Designing a nanobody against a DUF3303 protein

A lone tryptophan sits among the strands and acidic loops of this binding site, on a DUF3303 domain-containing protein from Pseudomonadaceae. However plausible, all structures and binding effects here are computed, not measured.

Target: MLINGIEYRIQFASDVNPRDGLGLECWADNVPILEIFRDDRNQRYVVNLFQQDVPLEILEALIPTARKELGDFMP

Starting nanobody: QLQLVESGGGLVQAGGSMRLSCAASGSVNSNFAGWHRQAPGKQRELVAAILRGRTGYDDSVKGRFTISRDNTKNTVYLQMNSLKVEDTAVYYCARYDRSGGSNFYWGQGTQVTVSS

Modelled complex:
Amino acid sequence: MLINGIEYRIQFASDVNPRDGLGLECWADNVPILEIFRDDRNQRYVVNLFQQDVPLEILEALIPTARKELGDFMP
Amino acid sequence: QLQLVESGGGLVQAGGSMRLSCAASGSVNSNFAGWHRQAPGKQRELVAAILRGRTGYDDSVKGRFTISRDNTKNTVYLQMNSLKVEDTAVYYCARYDRSGGSNFYWGQGTQVTVSS
């Protein structure tokens, strides 16, 4: 995924306990930047930032994909 | 409330090795474990991480540092080899757990000082 001329790797992964939810992970090179997580236990989306000063435009670019692909909360 | 305690830091000569440990006070979700460091006057930076079983390293430490996890001890490790003076920093571990509001927890940090 290209954002402001920089290539980011996007991938979806189930939580370690699959009933907890589904995450959209964003990686720059070899380190994670952030995730958007569908938290099925708490029925909410959360953002976890893995680095300081993550540019807002990265998060903004990922929200439409997260809304579309993570889908509705599981019971 | 999850508590994280780092240990293993100290003074070491350049070229040396050191292993940091991060013990959690209880069971933790294994989604994310990370080691960050902060040198004086610099931003805290992620240098090693495990995210859902995949490891990643910042280019500045790749090949020298290894993150690992022992789930039976609720402990995450950072093996640091071929240490350089520029590795001097306070090292913090971070874990992700889904209990409560915030799912992200930090330890208090352990100082690593590499002398030439």
């Amino acid at each position: 995924m290209l954002i402001n001329g920089i290539e980011y790797r996007i991938q979806f992964a189930s939580d370690v306990n699959p009933r907890d939810g589904l995450g959209l992970e964003c990686w720059a090179d070899n380190v994670p930047i952030l995730e958007i997580f569908r938290d099925d236990r708490n029925q909410r989306y959360v953002v976890n930032l893995f680095q300081q000063d993550v540019p807002l435009e990265i998060l903004e670019a990922l929200i439409p994909t997260a809304r579309k692909e993570l889908g509705d909360f599981m019971p | 409330q999850l508590q994280l305690v780092e240990s293993g830091g100290g003074l070491v000569q350049a070229g040396g090795s050191m292993r940091l440990s991060c013990a959690a006070s209880g069971s933790v979700n294994s989604n994310f474990a990370g080691w960050h460091r902060q040198a004086p006057g610099k931003q805290r930076e992620l240098v090693a991480a495990i995210l859902r079983g995949r490891t990643g390293y910042d280019d500045s430490v790749k090949g020298r540092f290894t993150i690992s996890r022992d789930n039976t001890k609720n402990t995450v490790y950072l093996q640091m080899n071929s240490l350089k003076v520029e590795d001097t920093a306070v090292y913090y571990c971070a874990r992700y757990d889904r209990s409560g509001g915030s799912n992200f927890y930090w330890g208090q940090g352990t100082q690593v000082t590499v002398s030439s």

Numbering runs sequentially along each chain, not by an antibody scheme. Initially, binder Leu51 rests against the target's tryptophan, Trp27, while binder Arg52 and Arg98 pair with nearby carboxylates. Each step mutates the incumbent, the best binder so far, and is judged against it.

Step 1. Is Y96L/F104I worth keeping for binding? Result: Yes, predicted binding improves, and this becomes the incumbent. In CDR3, Leu96 gives up tyrosine's hydrogen bond to target Asn48, Ile104 stays against target Phe50, and Ser102 gains contact with target Val46. Smaller hydrophobic side chains may help the loop settle, though neither mutation is tested alone.

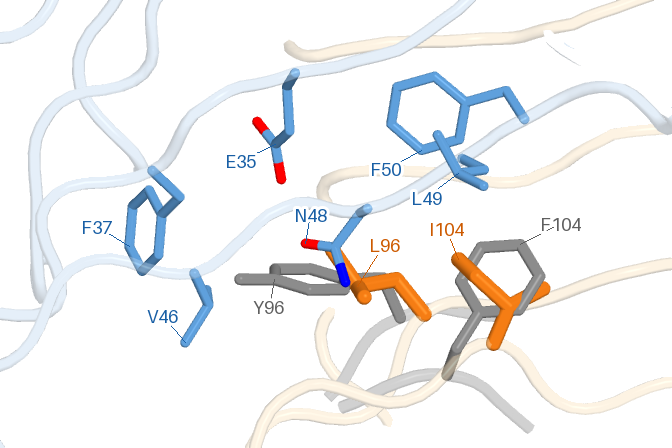
Y96L/F104I near target Asn48 and Phe50, with old side chains gray, new ones orange and target residues blue. Here and below, any dashes link polar atoms that lie close in one sampled model; the discussion ignores those that don't recur across predictions.

Step 2. Good or bad for binding: S30L/R98N? Result: Bad, the prediction says. Binder Arg98 forms salt bridges with target Asp15 and Glu35 and lies against Phe37; the short, neutral asparagine does neither. Leu30 in CDR1 only grazes target Asn17, apparently offering little in return.

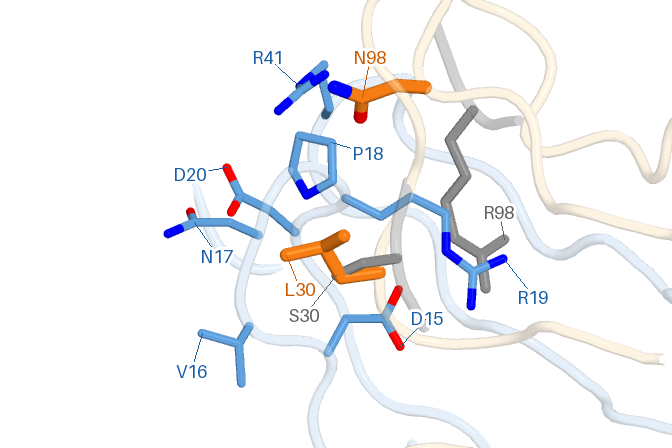
S30L/R98N near target Asp15, Asn17 and Arg19.

Step 3. Is R52G/S102Q favourable or unfavourable for binding? Result: Strongly unfavourable, as modelled. Glycine strips CDR2 of Arg52's salt bridges to target Asp15, Glu25 and Glu35. In CDR3, Gln102 trades hydrogen bonds with target Asn48 for one with Asp39. Either loss could contribute.

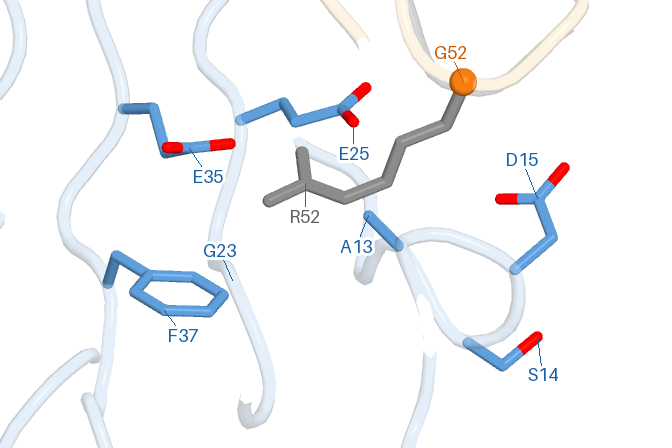
R52G beside target Asp15, Glu25 and Glu35.

Step 4. Is the R52N/R98L variant a stronger binder? Result: No, it is predicted to bind about as well, and the incumbent stays. Binder Asn52 replaces salt bridges with hydrogen bonds to target Arg19, Glu25 and Glu35, while Leu98 finds no lasting partner. Binder Asn31 also engages Arg19. Removing both positive charges may let that target arginine approach, offsetting the losses.

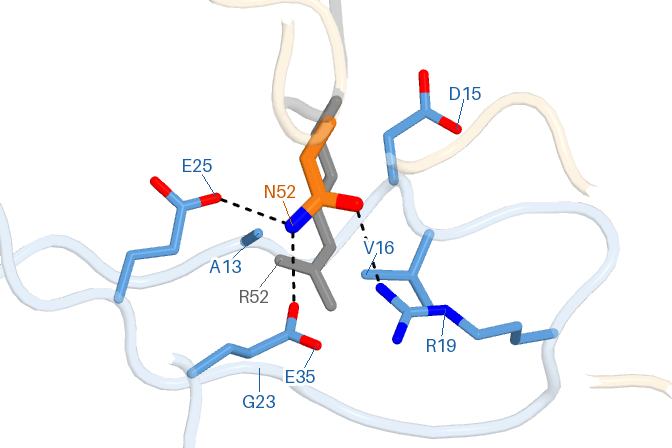
R52N among target Arg19, Glu25 and Glu35.

Step 5. Does F32T/R98N bind more tightly than the incumbent? Result: No, it is expected to bind far less tightly. The mutations remove CDR1's aromatic contact with target Phe50 and binder Arg98's salt bridges. No reliable binding arrangement emerges, so new contacts cannot be described.

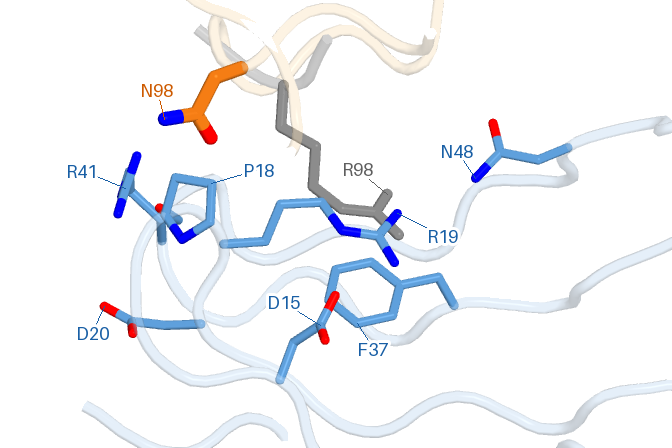
R98N near target Asp15, Asp20 and Phe37.

Step 6. Would N29K/N31W bind better or worse than the incumbent? Result: Worse; computed binding drops. In CDR1, Asn31 hydrogen-bonds to target Asp15 and the Val16 backbone. Tryptophan instead leans on target Pro18, Arg19, Asn48 and Phe50, while binder position 29 goes from faint contact to nothing steady. Bulk seems a poor substitute for well-placed polar bonds.

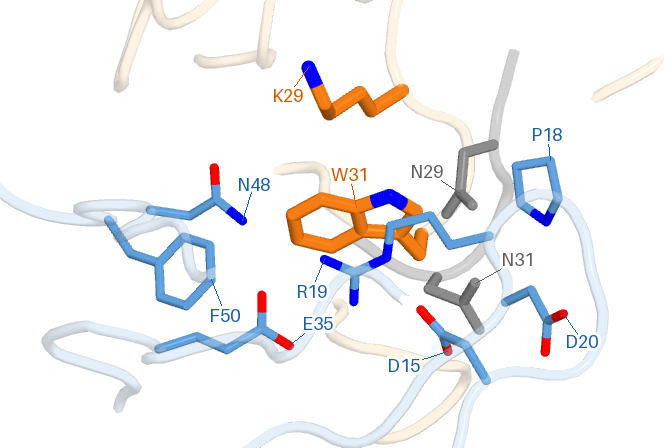
N29K/N31W near target Asp15, Pro18, Arg19 and Phe50.

Step 7. If L51R/G101Q were adopted, would it be worth keeping? Result: No, predicted binding declines sharply, leaving no dependable model of the complex. Leu51 in CDR2 nestles among target Glu25, Trp27, Pro32 and Phe50, a largely nonpolar patch that may tolerate arginine poorly. Binder Gly101 only brushes target Arg44, but its flexibility could also matter.

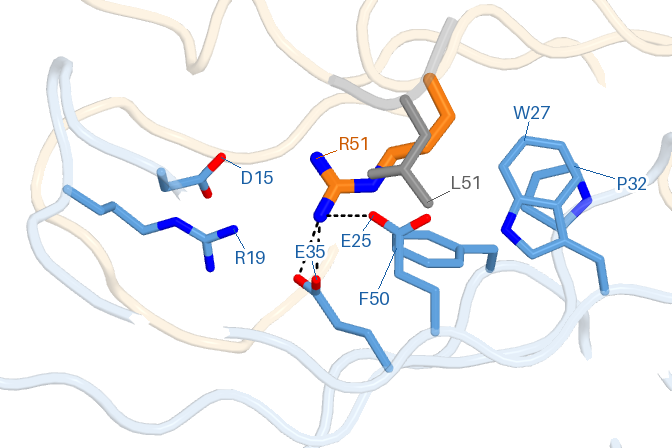
L51R among target Trp27, Pro32 and Phe50.

Step 8. Is T55P good or bad for binding? Result: Neither, by prediction, so it is not kept. Thr55 in CDR2 merely skims target Trp27, and proline makes no consistent contact. Binder Arg54 loses its packing against Trp27, apparently at little cost.

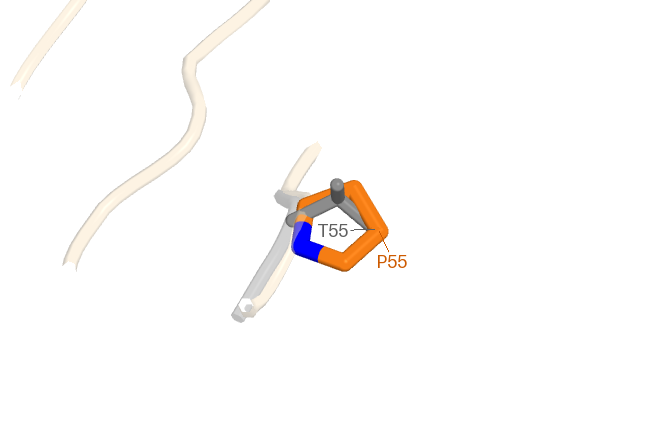
T55P, with no target residue close enough to draw.

Step 9. Is G100D favourable or unfavourable? Result: Favourable for modelled binding, and it joins Y96L/F104I in the incumbent. Neither glycine nor aspartate holds onto the target, so the effect is probably indirect, perhaps a change in CDR3's shape. Binder Arg98 gains a backbone hydrogen bond to target Arg41, binder Ile104 reaches target Asn48, and binder Asp59 hydrogen-bonds to target Asn30.

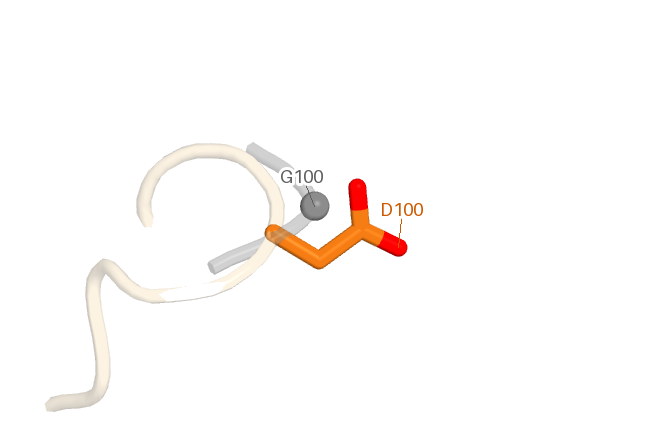
G100D, with no target residue close enough to draw.

Step 10. Does S102Q make a stronger binder? Result: No, a weaker one is predicted. Binder Ser102 hydrogen-bonds to target Asn48 through both backbone and side chain. The longer glutamine reaches target Phe37, Asp39 and Val46 instead, and CDR3's other new contacts with Arg41 and Asn48 vanish. Serine's short reach seems to suit this strand.

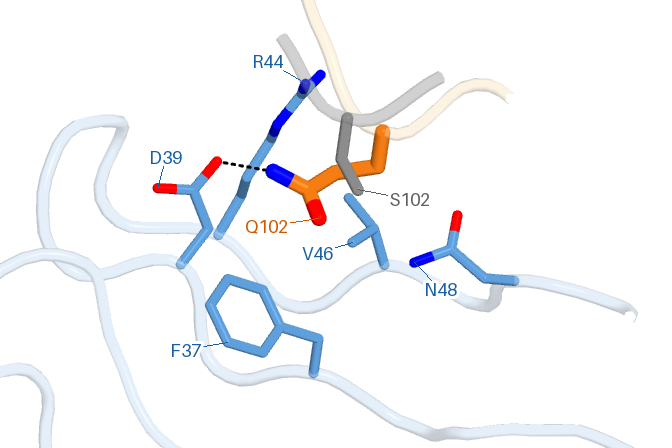
S102Q near target Phe37, Asp39, Val46 and Asn48.

Step 11. Does Y57R/S102G hold the target more tightly than the incumbent? Result: No, computed binding is much looser, with no trustworthy placement. Glycine removes the hydroxyl that bonds to target Asn48. Tyr57 in CDR2 pairs with target Asn30 backbone to backbone, so its contacts do not reveal what arginine would disturb.

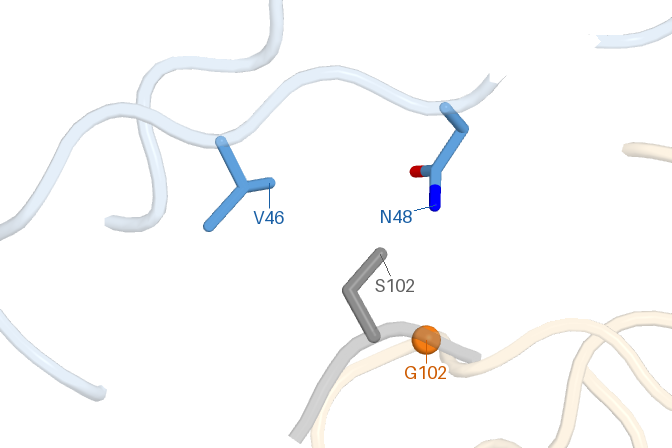
S102G, laid onto the earlier design's pose, beside target Val46 and Asn48.

Step 12. Would R52N alone bind better or worse? Result: Far worse, according to the prediction. Binder Asn52 hydrogen-bonds to target Arg19 and Glu25 but cannot form arginine's salt bridges, and binder Asn31 lets go of target Asp15 and Val16. Unlike in step 4, binder Arg98 remains, now close to target Arg19. Their repulsion may explain the difference, although this binder also carries G100D.

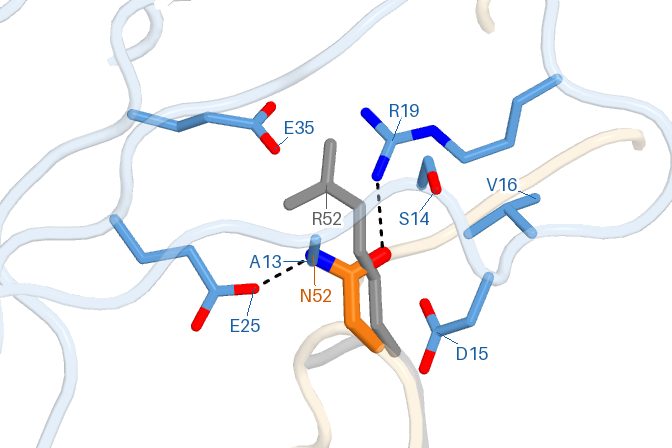
R52N near target Asp15, Arg19, Glu25 and Glu35.

Step 13. Is D58K worth adopting? Result: No, modelled binding declines. Asp58 in CDR2 hardly meets target Val31, whereas lysine rests on it and forms a salt bridge with target Asp29. However, binder Asn31 and Gln43 lose hydrogen bonds to target Val16 and Asp53, respectively. These distant losses may outweigh the local gain.

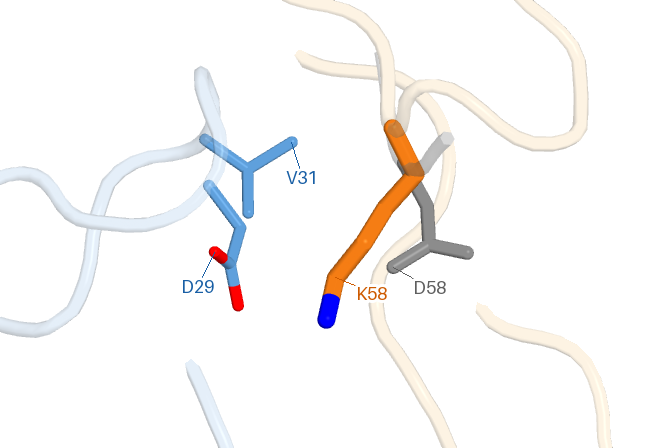
D58K beside target Asp29 and Val31.

Step 14. Good or bad for binding: L51W/R98K? Result: Very bad, as computed, and the bound arrangement is uncertain. Tryptophan may overfill leucine's place between target Trp27, Pro32 and Phe50. Lysine keeps the charge but lacks arginine's broad tip for bridging target Asp15 and Glu35. The two effects cannot be separated.

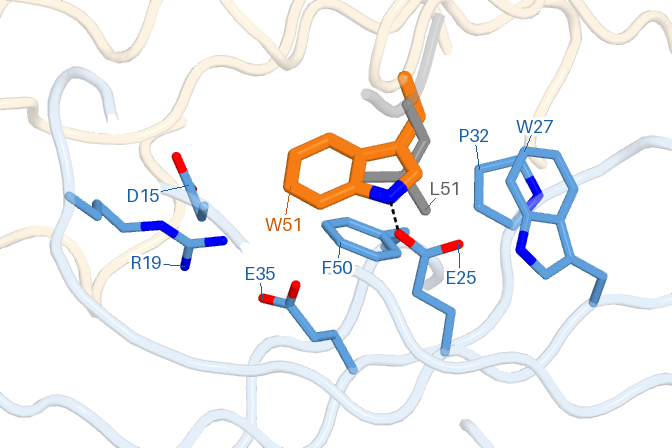
L51W among target Trp27, Pro32 and Phe50.

Step 15. Is N29S/R98Y favourable or unfavourable? Result: Highly unfavourable for predicted binding. Binder Tyr98 engages target Pro18 and Arg19 in place of salt bridges to Asp15 and Glu35, and binder Arg52 ends up near the like-charged Arg19. Binder position 29 stays peripheral. As in step 12, keeping just one of the two arginines may upset the charge pairing.

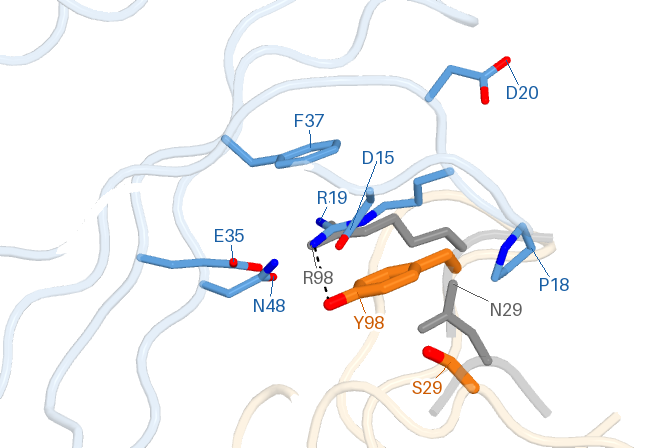
N29S/R98Y near target Asp15, Pro18, Arg19 and Glu35.

Step 16. Is the N31W/R52F variant a stronger binder? Result: No, it is expected to be far weaker, and no convincing complex forms. Aromatic rings replace the side chains that bond to target Asp15, Val16, Glu25 and Glu35, probably a poor match for so acidic a surface.

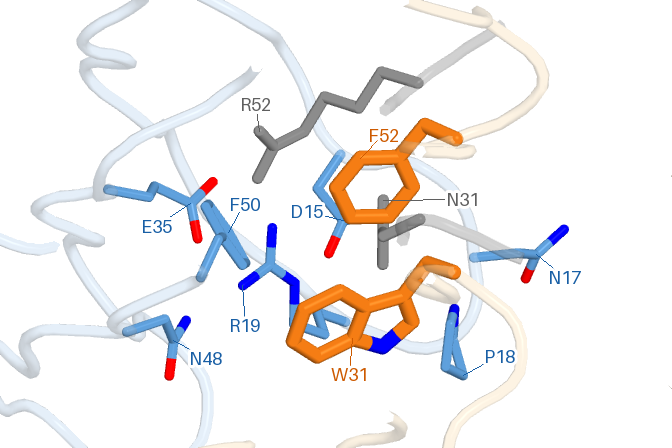
N31W/R52F near target Asp15, Arg19 and Glu35.

The best design overall carries Y96L/G100D/F104I. It is predicted to bind far better than the start, with a confidently modelled interface.

Final nanobody: QLQLVESGGGLVQAGGSMRLSCAASGSVNSNFAGWHRQAPGKQRELVAAILRGRTGYDDSVKGRFTISRDNTKNTVYLQMNSLKVEDTAVYYCARLDRSDGSNIYWGQGTQVTVSS

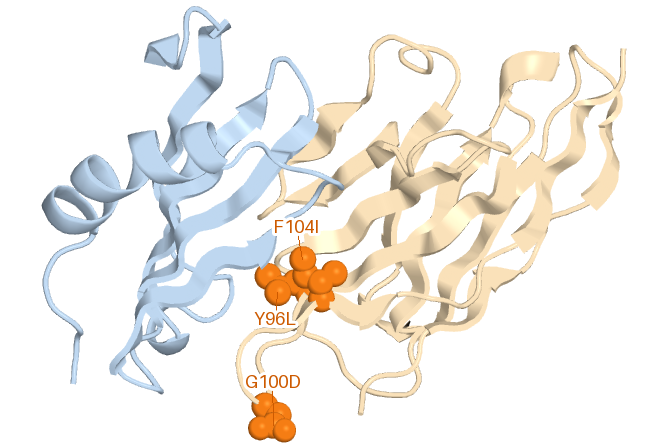
The final complex, target pale blue and binder pale orange, with the Y96L/G100D/F104I side chains as orange spheres.

The predictions favour a binder that meets target Asp15, Glu25 and Glu35 with Arg52 and Arg98, supported by a small polar Asn31. They favour binder Leu51 on the Trp27, Pro32 and Phe50 patch, Phe32 and Ile104 against target Phe50, and a short hydroxyl side chain at 102 for target Asn48. In CDR3, Leu96 and Ile104 help as a pair, and Asp100 helps without steady contact. Framework residues His36, Gln43, Arg44 and Leu46 hold the target from Phe50 to Asp53, but are untested.

The models argue against replacing only one of Arg52 and Arg98, and the single double replacement merely breaks even. Bulky residues at binder positions 31 and 51 also look risky, though they appear only in paired mutations. Above all, the predictions discourage buying a new contact at the cost of established hydrogen bonds.